Designing a minibinder against Mini-ribonuclease 3

The target was Mini-ribonuclease 3 from Clostridia, a small relative of the RNA-cleaving enzyme RNase III, and the sequence used may represent a single domain of it.

Target sequence: MLFPPYEGDPAQLPALTLAYIGDGVYELFVRRRMLENEGIKAHNLHRQAIKRVNAQAQANLLKKLKDELNEEEEAIARRGRNAKSGQIPKNANVGEYRLATGLEALVGYLFLKGQWERIEELLARIEEKEED

Starting binder, 91 residues long: GGKDDLEDIDYTLKKFFQIQLMELAILRKFISAIASQAQEFRDEGDDESAEPVEKLLNYLEKQFAKMLETFAEIEEALEEAEREVREAEKS

Co-folded model of the target and the binder:
């Protein structure tokens, strides 16, 4: 997506508004990376993308990023984690759900700021294996 | 060979158009969700929250319209390029 920068201040948007944008942006960037690697055929893309875009995967990614976010990014992620959602699924892990919302708010923020290369840097951590 | 090269180009073009279609679909999804959120704020009388969300909505709608125009222009350019290649091959 090649958009001009959003004219407003994304920090003034409600955290859940940022998370709505981030949900779609995160999925788009994950799928785009998978297609561009050419090792993943289009008909397998959906199945493999699901493994990377679910709430558990997003929560794990945000945990990996804790020491890589600057103060501005951490503040937005924290707003997303602390945002009062109207409904959290009864069977959901509340901590995972809140972390996933934090990541989505951060991604939405970065997207509207025009910091798309930063999004790619953060998403590169999805492909790294965890130690231990 | 030239046949294998054409098949590789065709595969690459299909991936490109699939990405473009995903971008359009996601942007339309943003517009729908953000419009609903702005309406909820207005219905609750929370005009302070609604205003920045409505500003975002207007921005997204403008980008969607521009993206559709750009996509149509790219399709026309590709069709013209294909015609020019076919004509050059007849020479």
């Amino acid at each position: 997506m090649l958009f001009p920068p959003y004219e407003g201040d994304p920090a003034q948007l409600p955290a859940l508004t940022l998370a709505y944008i981030g949900d779609g942006v995160y999925e788009l960037f994950v799928r785009r990376r998978m297609l561009e690697n050419e090792g993943i055929k289009a008909h397998n893309l959906h199945r493999q993308a699901i493994k990377r875009v679910n709430a558990q995967a997003q929560a794990n990614l945000l945990k990996k990023l804790k020491d890589e976010l600057n103060e501005e990014e951490e503040a937005i992620a924290r707003r997303g984690r602390n945002a009062k959602s109207g409904q959290i699924p009864k069977n959901a892990n509340v901590g995972e759900y809140r972390l996933a919302t934090g990541l989505e708010a951060l991604v939405g923020y970065l997207f509207l700021k025009g910091q798309w290369e930063r999004i790619e840097e953060l998403l590169a951590r999805i492909e790294e294996k965890e130690e231990d | 060979g030239g046949k294998d090269d054409l098949e590789d180009i065709d595969y690459t073009l299909k991936k490109f158009f699939q990405i473009q279609l995903m971008e359009l679909a996601i942007l339309r999804k943003f517009i729908s969700a953000i419009a609903s959120q702005a309406q909820e704020f207005r219905d609750e009388g929370d005009d302070e929250s609604a205003e920045p969300v409505e500003k975002l909505l207007n921005y997204l709608e403008k980008q969607f319209a521009k993206m559709l125009e750009t996509f149509a222009e790219i399709e026309e350019a590709l069709e013209e390029a294909e015609r020019e290649v076919r004509e050059a091959e007849k020479s």

The site on the target combined a helical surface, running from L16 to E36 and joined by L112, with loop residues that included M1, F3, P4, P5, Y6, L13, P14 and I40. The binder lay against it with two helices.

All structures and outcomes here came from computation, and no affinity was measured. A script chose the replacements, and each candidate was built from and compared with the best design so far, called the reference. Replacements were carried forward only when the candidate was predicted to improve on it.

The first candidate changed I to M at position 19 and L to D at position 56. The binder's I19 had rested on target R32 and L35, while L56 sat among target Y6, L13, I21 and L112. With these replacements, the binder was predicted to bind far more loosely. No reliable bound arrangement emerged. Losing leucine's fit in a nonpolar pocket was a plausible cause, perhaps worsened by the added charge, though the two changes could not be separated.

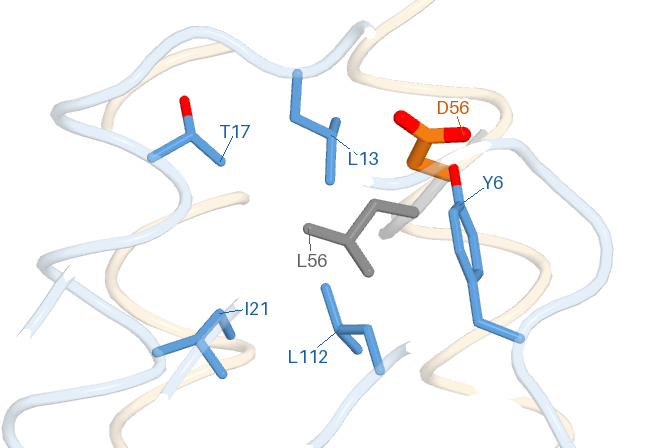
L to D at binder position 56, laid onto the earlier design's pose near target Y6, L13, I21 and L112, with the old side chain gray, the new one orange and target residues blue. In every panel, a dashed line is a polar contact in that particular model; the description keeps to bonds found in a majority of the models.

Next came I to F at position 26 and Y to I at position 59. I26 had lain against target G24, and Y59 had touched target P5 and Y6 while hydrogen bonding to the backbone of P4. This candidate's affinity was estimated to be far below the reference's. Its placement on the target was uncertain. A ring at 26 may have crowded the target helix, and isoleucine at 59 could not supply tyrosine's hydrogen bond.

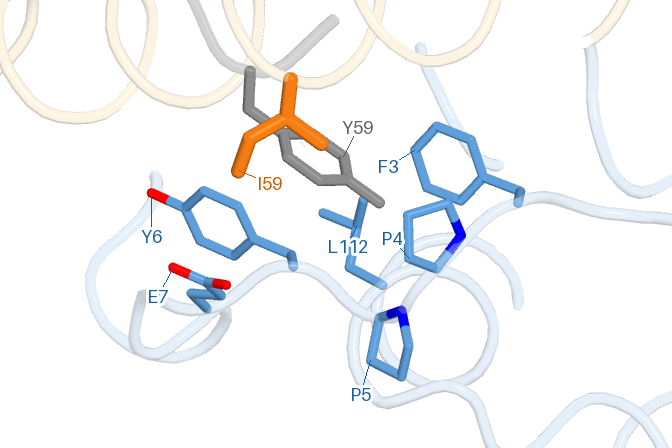
Y to I at binder position 59, near target F3, P4, P5 and Y6.

Another candidate made only L to M at position 56, the residue nestled among target Y6, L13, I21 and L112. The predicted verdict for binding was severe impairment. The complex could not be modelled with confidence. Methionine is nonpolar and about as large as leucine, but unbranched and more flexible, so the pocket seemed sensitive to shape as well as greasiness.

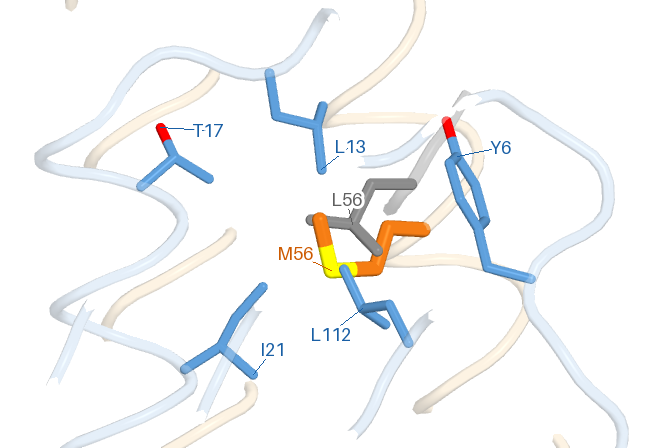
L to M at binder position 56, near target Y6, L13, I21 and L112.

The following candidate paired K to N at position 29 with I to G at position 34. K29 had only grazed target D23, whereas I34 leaned on target I21. One would have expected this variant to bind much more weakly than the reference. It had no dependable pose. Glycine removes a packing side chain and tends to destabilize helices, which made it a suspect, but the lysine was lost at the same time.

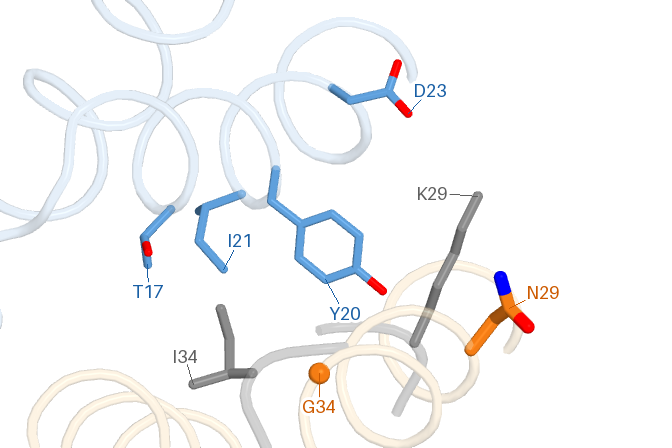
I to G at binder position 34 and K to N at position 29, near target T17, Y20, I21 and D23.

Position 56 was then changed from L to A, again in the pocket of target Y6, L13, I21 and L112. The variant was predicted to lose a great deal of affinity. No convincing complex was found. Alanine suits a helix but probably left the pocket unfilled. Taken with aspartate and methionine, it suggested that leucine's particular size and shape mattered here.

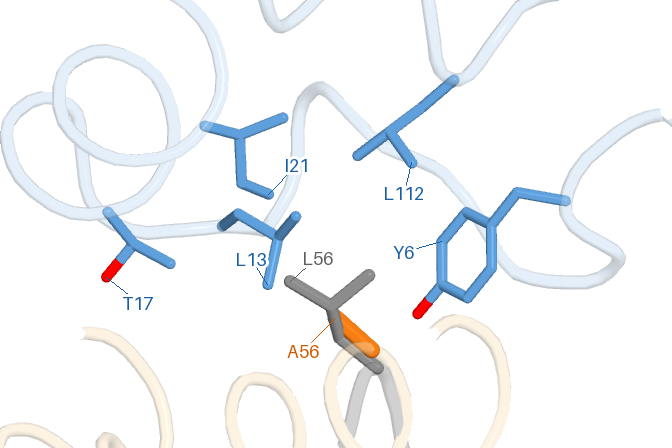
L to A at binder position 56, near target Y6, L13, I21 and L112.

The next pair was I to H at position 26 and Q to P at position 37. I26 had covered target G24, and Q37 had hydrogen bonded to target T17 and lain against T17 and Y20. Once these were introduced, modelled binding became far looser. The binder's position was unresolved. Proline cannot donate a backbone hydrogen bond and may have kinked the helix, while histidine put another ring in a possibly tight space. Either could have been responsible.

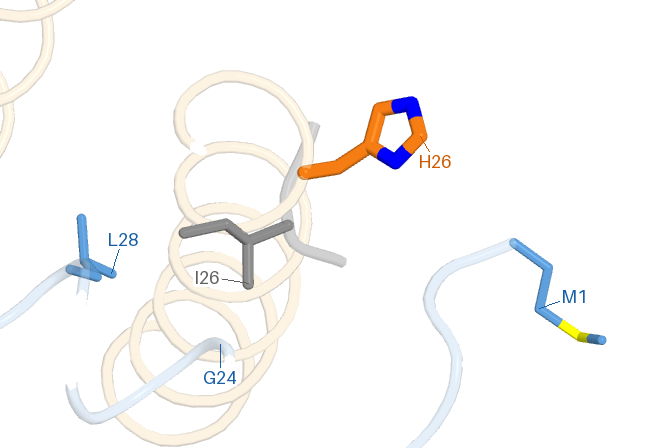
I to H at binder position 26, near target M1, G24 and L28.

I to G at position 34 was then tried alone, at the residue touching target I21. Its estimated affinity was much lower than the reference's. Again there was no trustworthy pose. This replacement was therefore enough to cause a large predicted loss without any change at 29, probably through lost packing, a floppier helix or both.

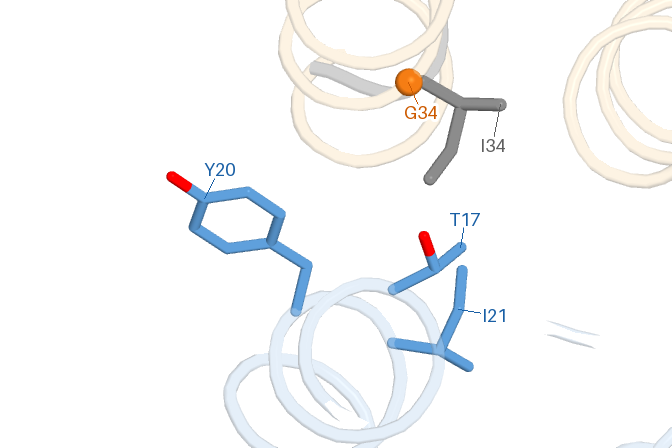
I to G at binder position 34, near target T17, Y20 and I21.

Another candidate combined Y to V at position 59 with M to V at position 67. Y59 had bonded to the backbone of target P4 and touched P5 and Y6, while M67 just brushed target F3. The prediction was that binding would be heavily impaired. No clear docking emerged. Both candidates lacking Y59 had fared badly, hinting that its ring and hydroxyl held the target's N-terminal loop, although each carried a second replacement.

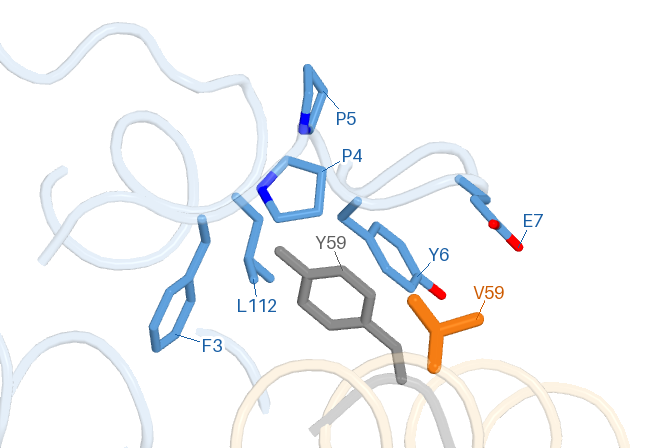
Y to V at binder position 59, laid onto the earlier design's pose near target F3, P4, P5 and Y6.

Next was E to D at position 23. The binder's E23 had hydrogen bonded to the backbone of target M1 and made contact with M1 and L28. One would have expected weaker binding than with the reference. The pose was too uncertain to read contacts from. Aspartate keeps the charge but is one carbon shorter, so it may have lacked the necessary reach.

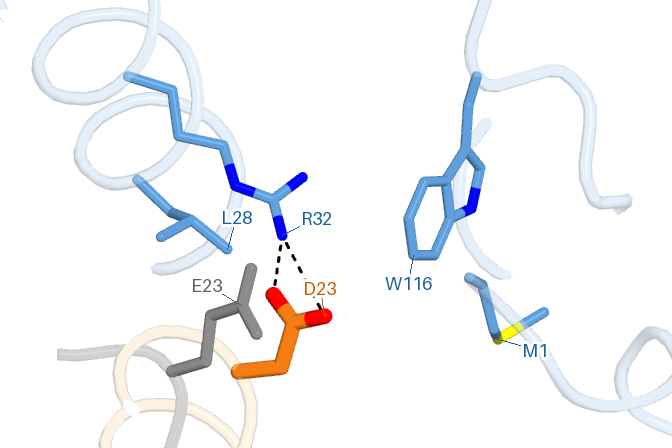
E to D at binder position 23, near target M1, L28 and R32.

Then came I to F at position 19 with F to L at position 41. I19 had touched target R32 and L35, and F41 had rested on target P14. This variant lost affinity in the prediction. F19 met target M1, L28 and R32 but not L35, L41 made no consistent contact, and binder Y59 lost target P5. Aromatic rings often stack well on proline, so giving up F41 may have been costly, though the shifted packing at 19 could also have contributed.

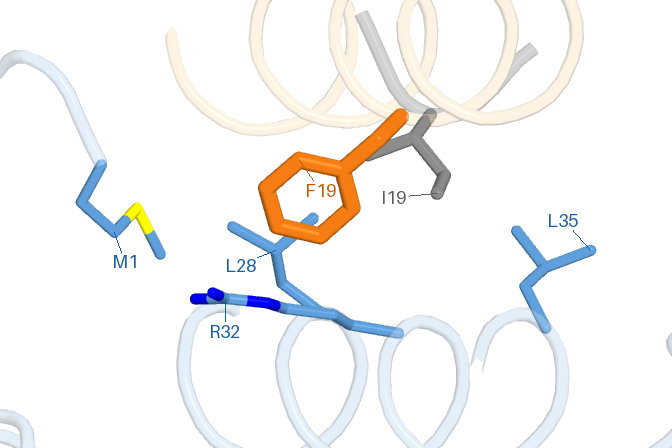
I to F at binder position 19, near target M1, L28, R32 and L35.

The next candidate changed K to F at position 15, where the lysine had hydrogen bonded to the backbone of target L35. With this replacement, the binder was predicted to bind more tightly, and it became the reference. F15 lay against target L35 and E36, and binder M22 gained contact with target L28. Covering this surface with a broad nonpolar ring was probably worth more than an exposed hydrogen bond, for which water competes.

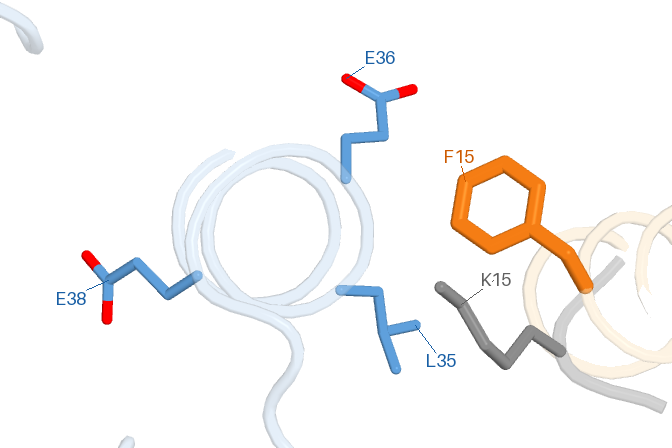
K to F at binder position 15, near target L35, E36 and E38.

On that background came F to M at position 30 and A to N at position 33. F30 had touched target Y20, I21, G24 and V25, and A33 had touched Y20. Affinity was estimated to be higher than the reference's, so both were carried forward. M30 kept I21 and G24, and N33 stayed on Y20. Farther away, binder Y11, K14 and F15 gained target I40, while binder M22, K55 and Y59 lost packing against target L28, Y6 and P4, respectively. A slimmer side chain at 30 may have let the helix settle toward I40, but neither replacement was tested alone.

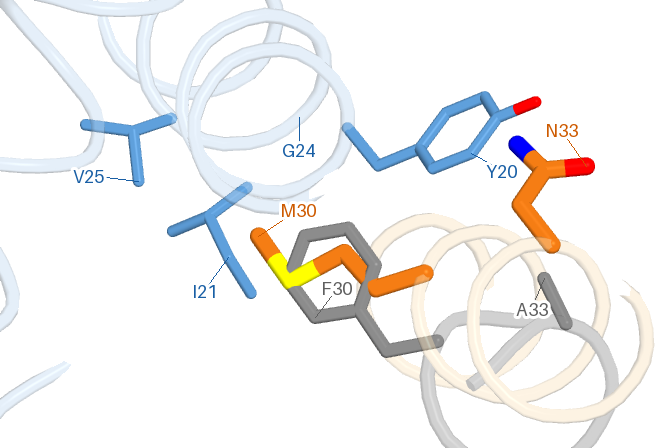
F to M at binder position 30 and A to N at position 33, near target Y20, I21, G24 and V25.

L to M at position 60 followed, altering a residue that sat against target I21. The computed verdict was impaired binding. M60 still touched I21, but binder Y11 and K14 lost target I40. A small shift of the whole binder was possible, though the local contacts did not explain the result.

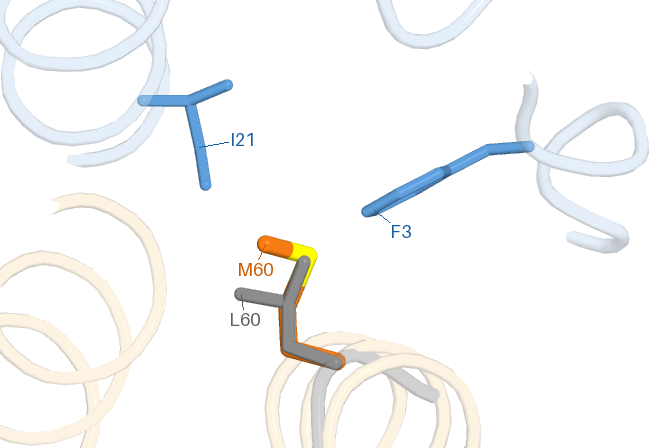
L to M at binder position 60, near target F3 and I21.

Next, K to S at position 29 altered a lysine that, in the current reference, formed a salt bridge with target D23. One would have expected this candidate to bind far more weakly. S29 made no lasting contact, and binder Y11, K14 and F15 all lost target I40. Serine is short and uncharged, so the missing salt bridge was the likely cause. A contact that had been marginal at the start now appeared to help position the helix.

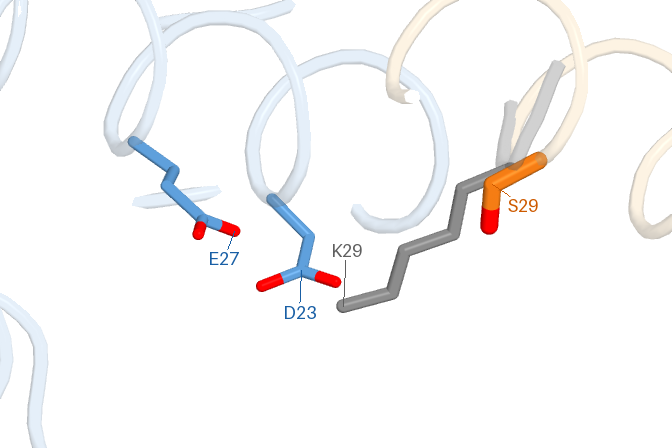
K to S at binder position 29, near target D23 and E27.

Another candidate made M to A at position 22 and V to A at position 53. M22 had lain on target R31 and L35, and V53 on target P14 and T17. The predicted loss of affinity was large. A22 only skimmed target R31 and A53 only skimmed target L13, although binder M30 gained target V25. The shortened side chains probably left gaps under both helices, with the share of each unknown.

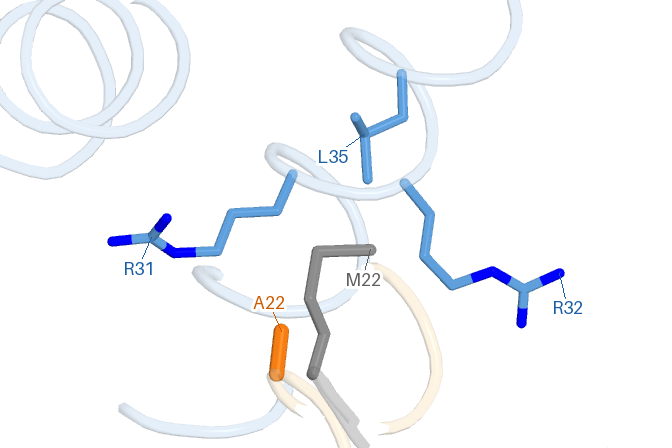
M to A at binder position 22, near target R31, R32 and L35.

Q to Y at position 18 then changed a residue in contact with target I40. With tyrosine in place, the binder was predicted to bind about as before, and the reference stayed. Y18 also touched I40, while binder M22 lost target L35. This edge of the site seemed to have room for a ring without rewarding it.

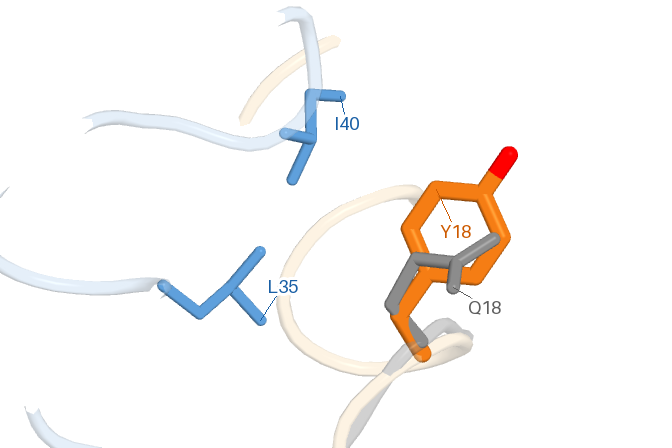
Q to Y at binder position 18, near target L35 and I40.

The next candidate combined L to I at position 13 with Q to Y at position 18. The binder's L13 had no regular contact with the target, and Q18 touched target I40. Estimated affinity was close to the reference's, and neither replacement was kept. Y18 again met I40 and binder I13 stayed clear of the target, consistent with a conservative change outside the interface mattering little.

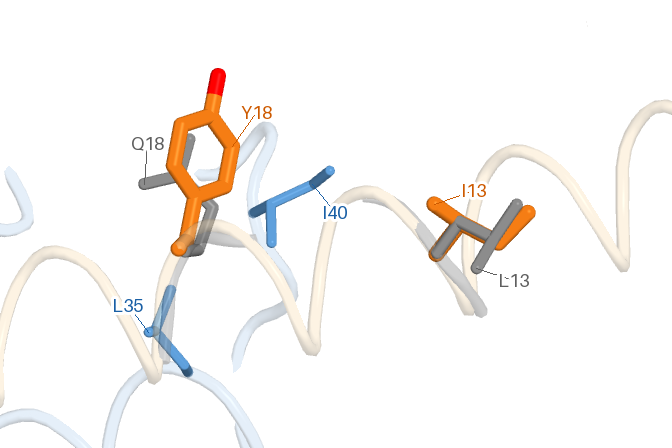
Q to Y at binder position 18 and L to I at position 13, with target L35 and I40.

Then came I to V at position 26 with P to A at position 52. I26 had touched target G24, E27 and L28, while P52 only grazed target Y6 and L13. The predicted verdict was essentially no change, so the reference stood. V26 kept G24 and L28, and A52 remained peripheral. Binder K29 gained a salt bridge with target E27, while binder K14 lost target I40 and V53 lost target T17. Valine's compact, branched shape probably still suited the surface over G24, and the small gains and losses may have cancelled.

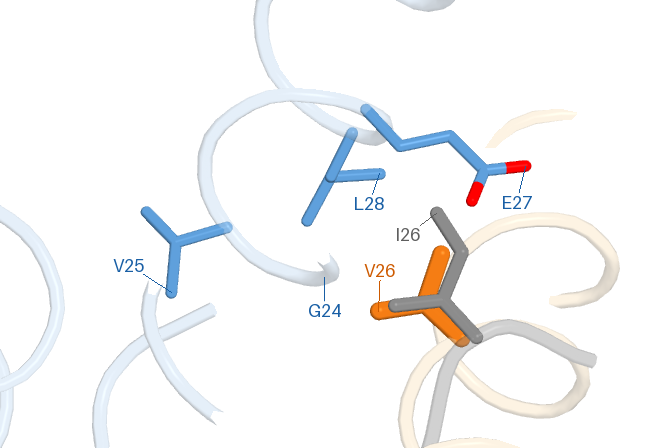
I to V at binder position 26, near target G24, V25, E27 and L28.

The best design overall carried K to F at position 15, F to M at position 30 and A to N at position 33. It was predicted to bind far better than the starting binder, with a confidently modelled interface.

Final sequence: GGKDDLEDIDYTLKFFFQIQLMELAILRKMISNIASQAQEFRDEGDDESAEPVEKLLNYLEKQFAKMLETFAEIEEALEEAEREVREAEKS

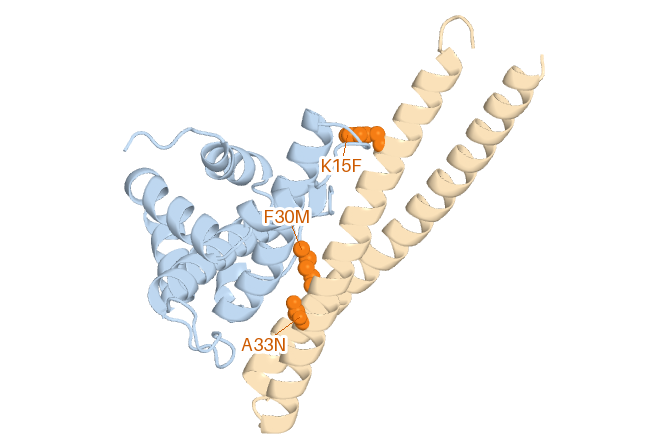
The whole final complex, with the target pale blue, the binder pale orange and the side chains that differ from the start as orange spheres.

For this target, the predictions favored a closely fitted nonpolar core on the binder: leucine at 56 among target Y6, L13, I21 and L112, with isoleucine at 34 and leucine at 60 against target I21. They also favored phenylalanine at 15 over target L35, E36 and I40, and methionine at 30 together with asparagine at 33. The useful polar residues were long ones, glutamate at 23 reaching the backbone of target M1 and lysine at 29 pairing with target D23.

Evidence from paired replacements was less certain, but supported keeping binder M22, Q37, F41, V53 and Y59, and a compact branched residue at 26. Positions 13, 18 and 52 tolerated what was tried. The predictions argued against shortening contacting side chains that anchored the binder, placing glycine or proline within the first helix's binding face, putting rings at 26, and assuming that methionine could stand in for a well-fitted leucine.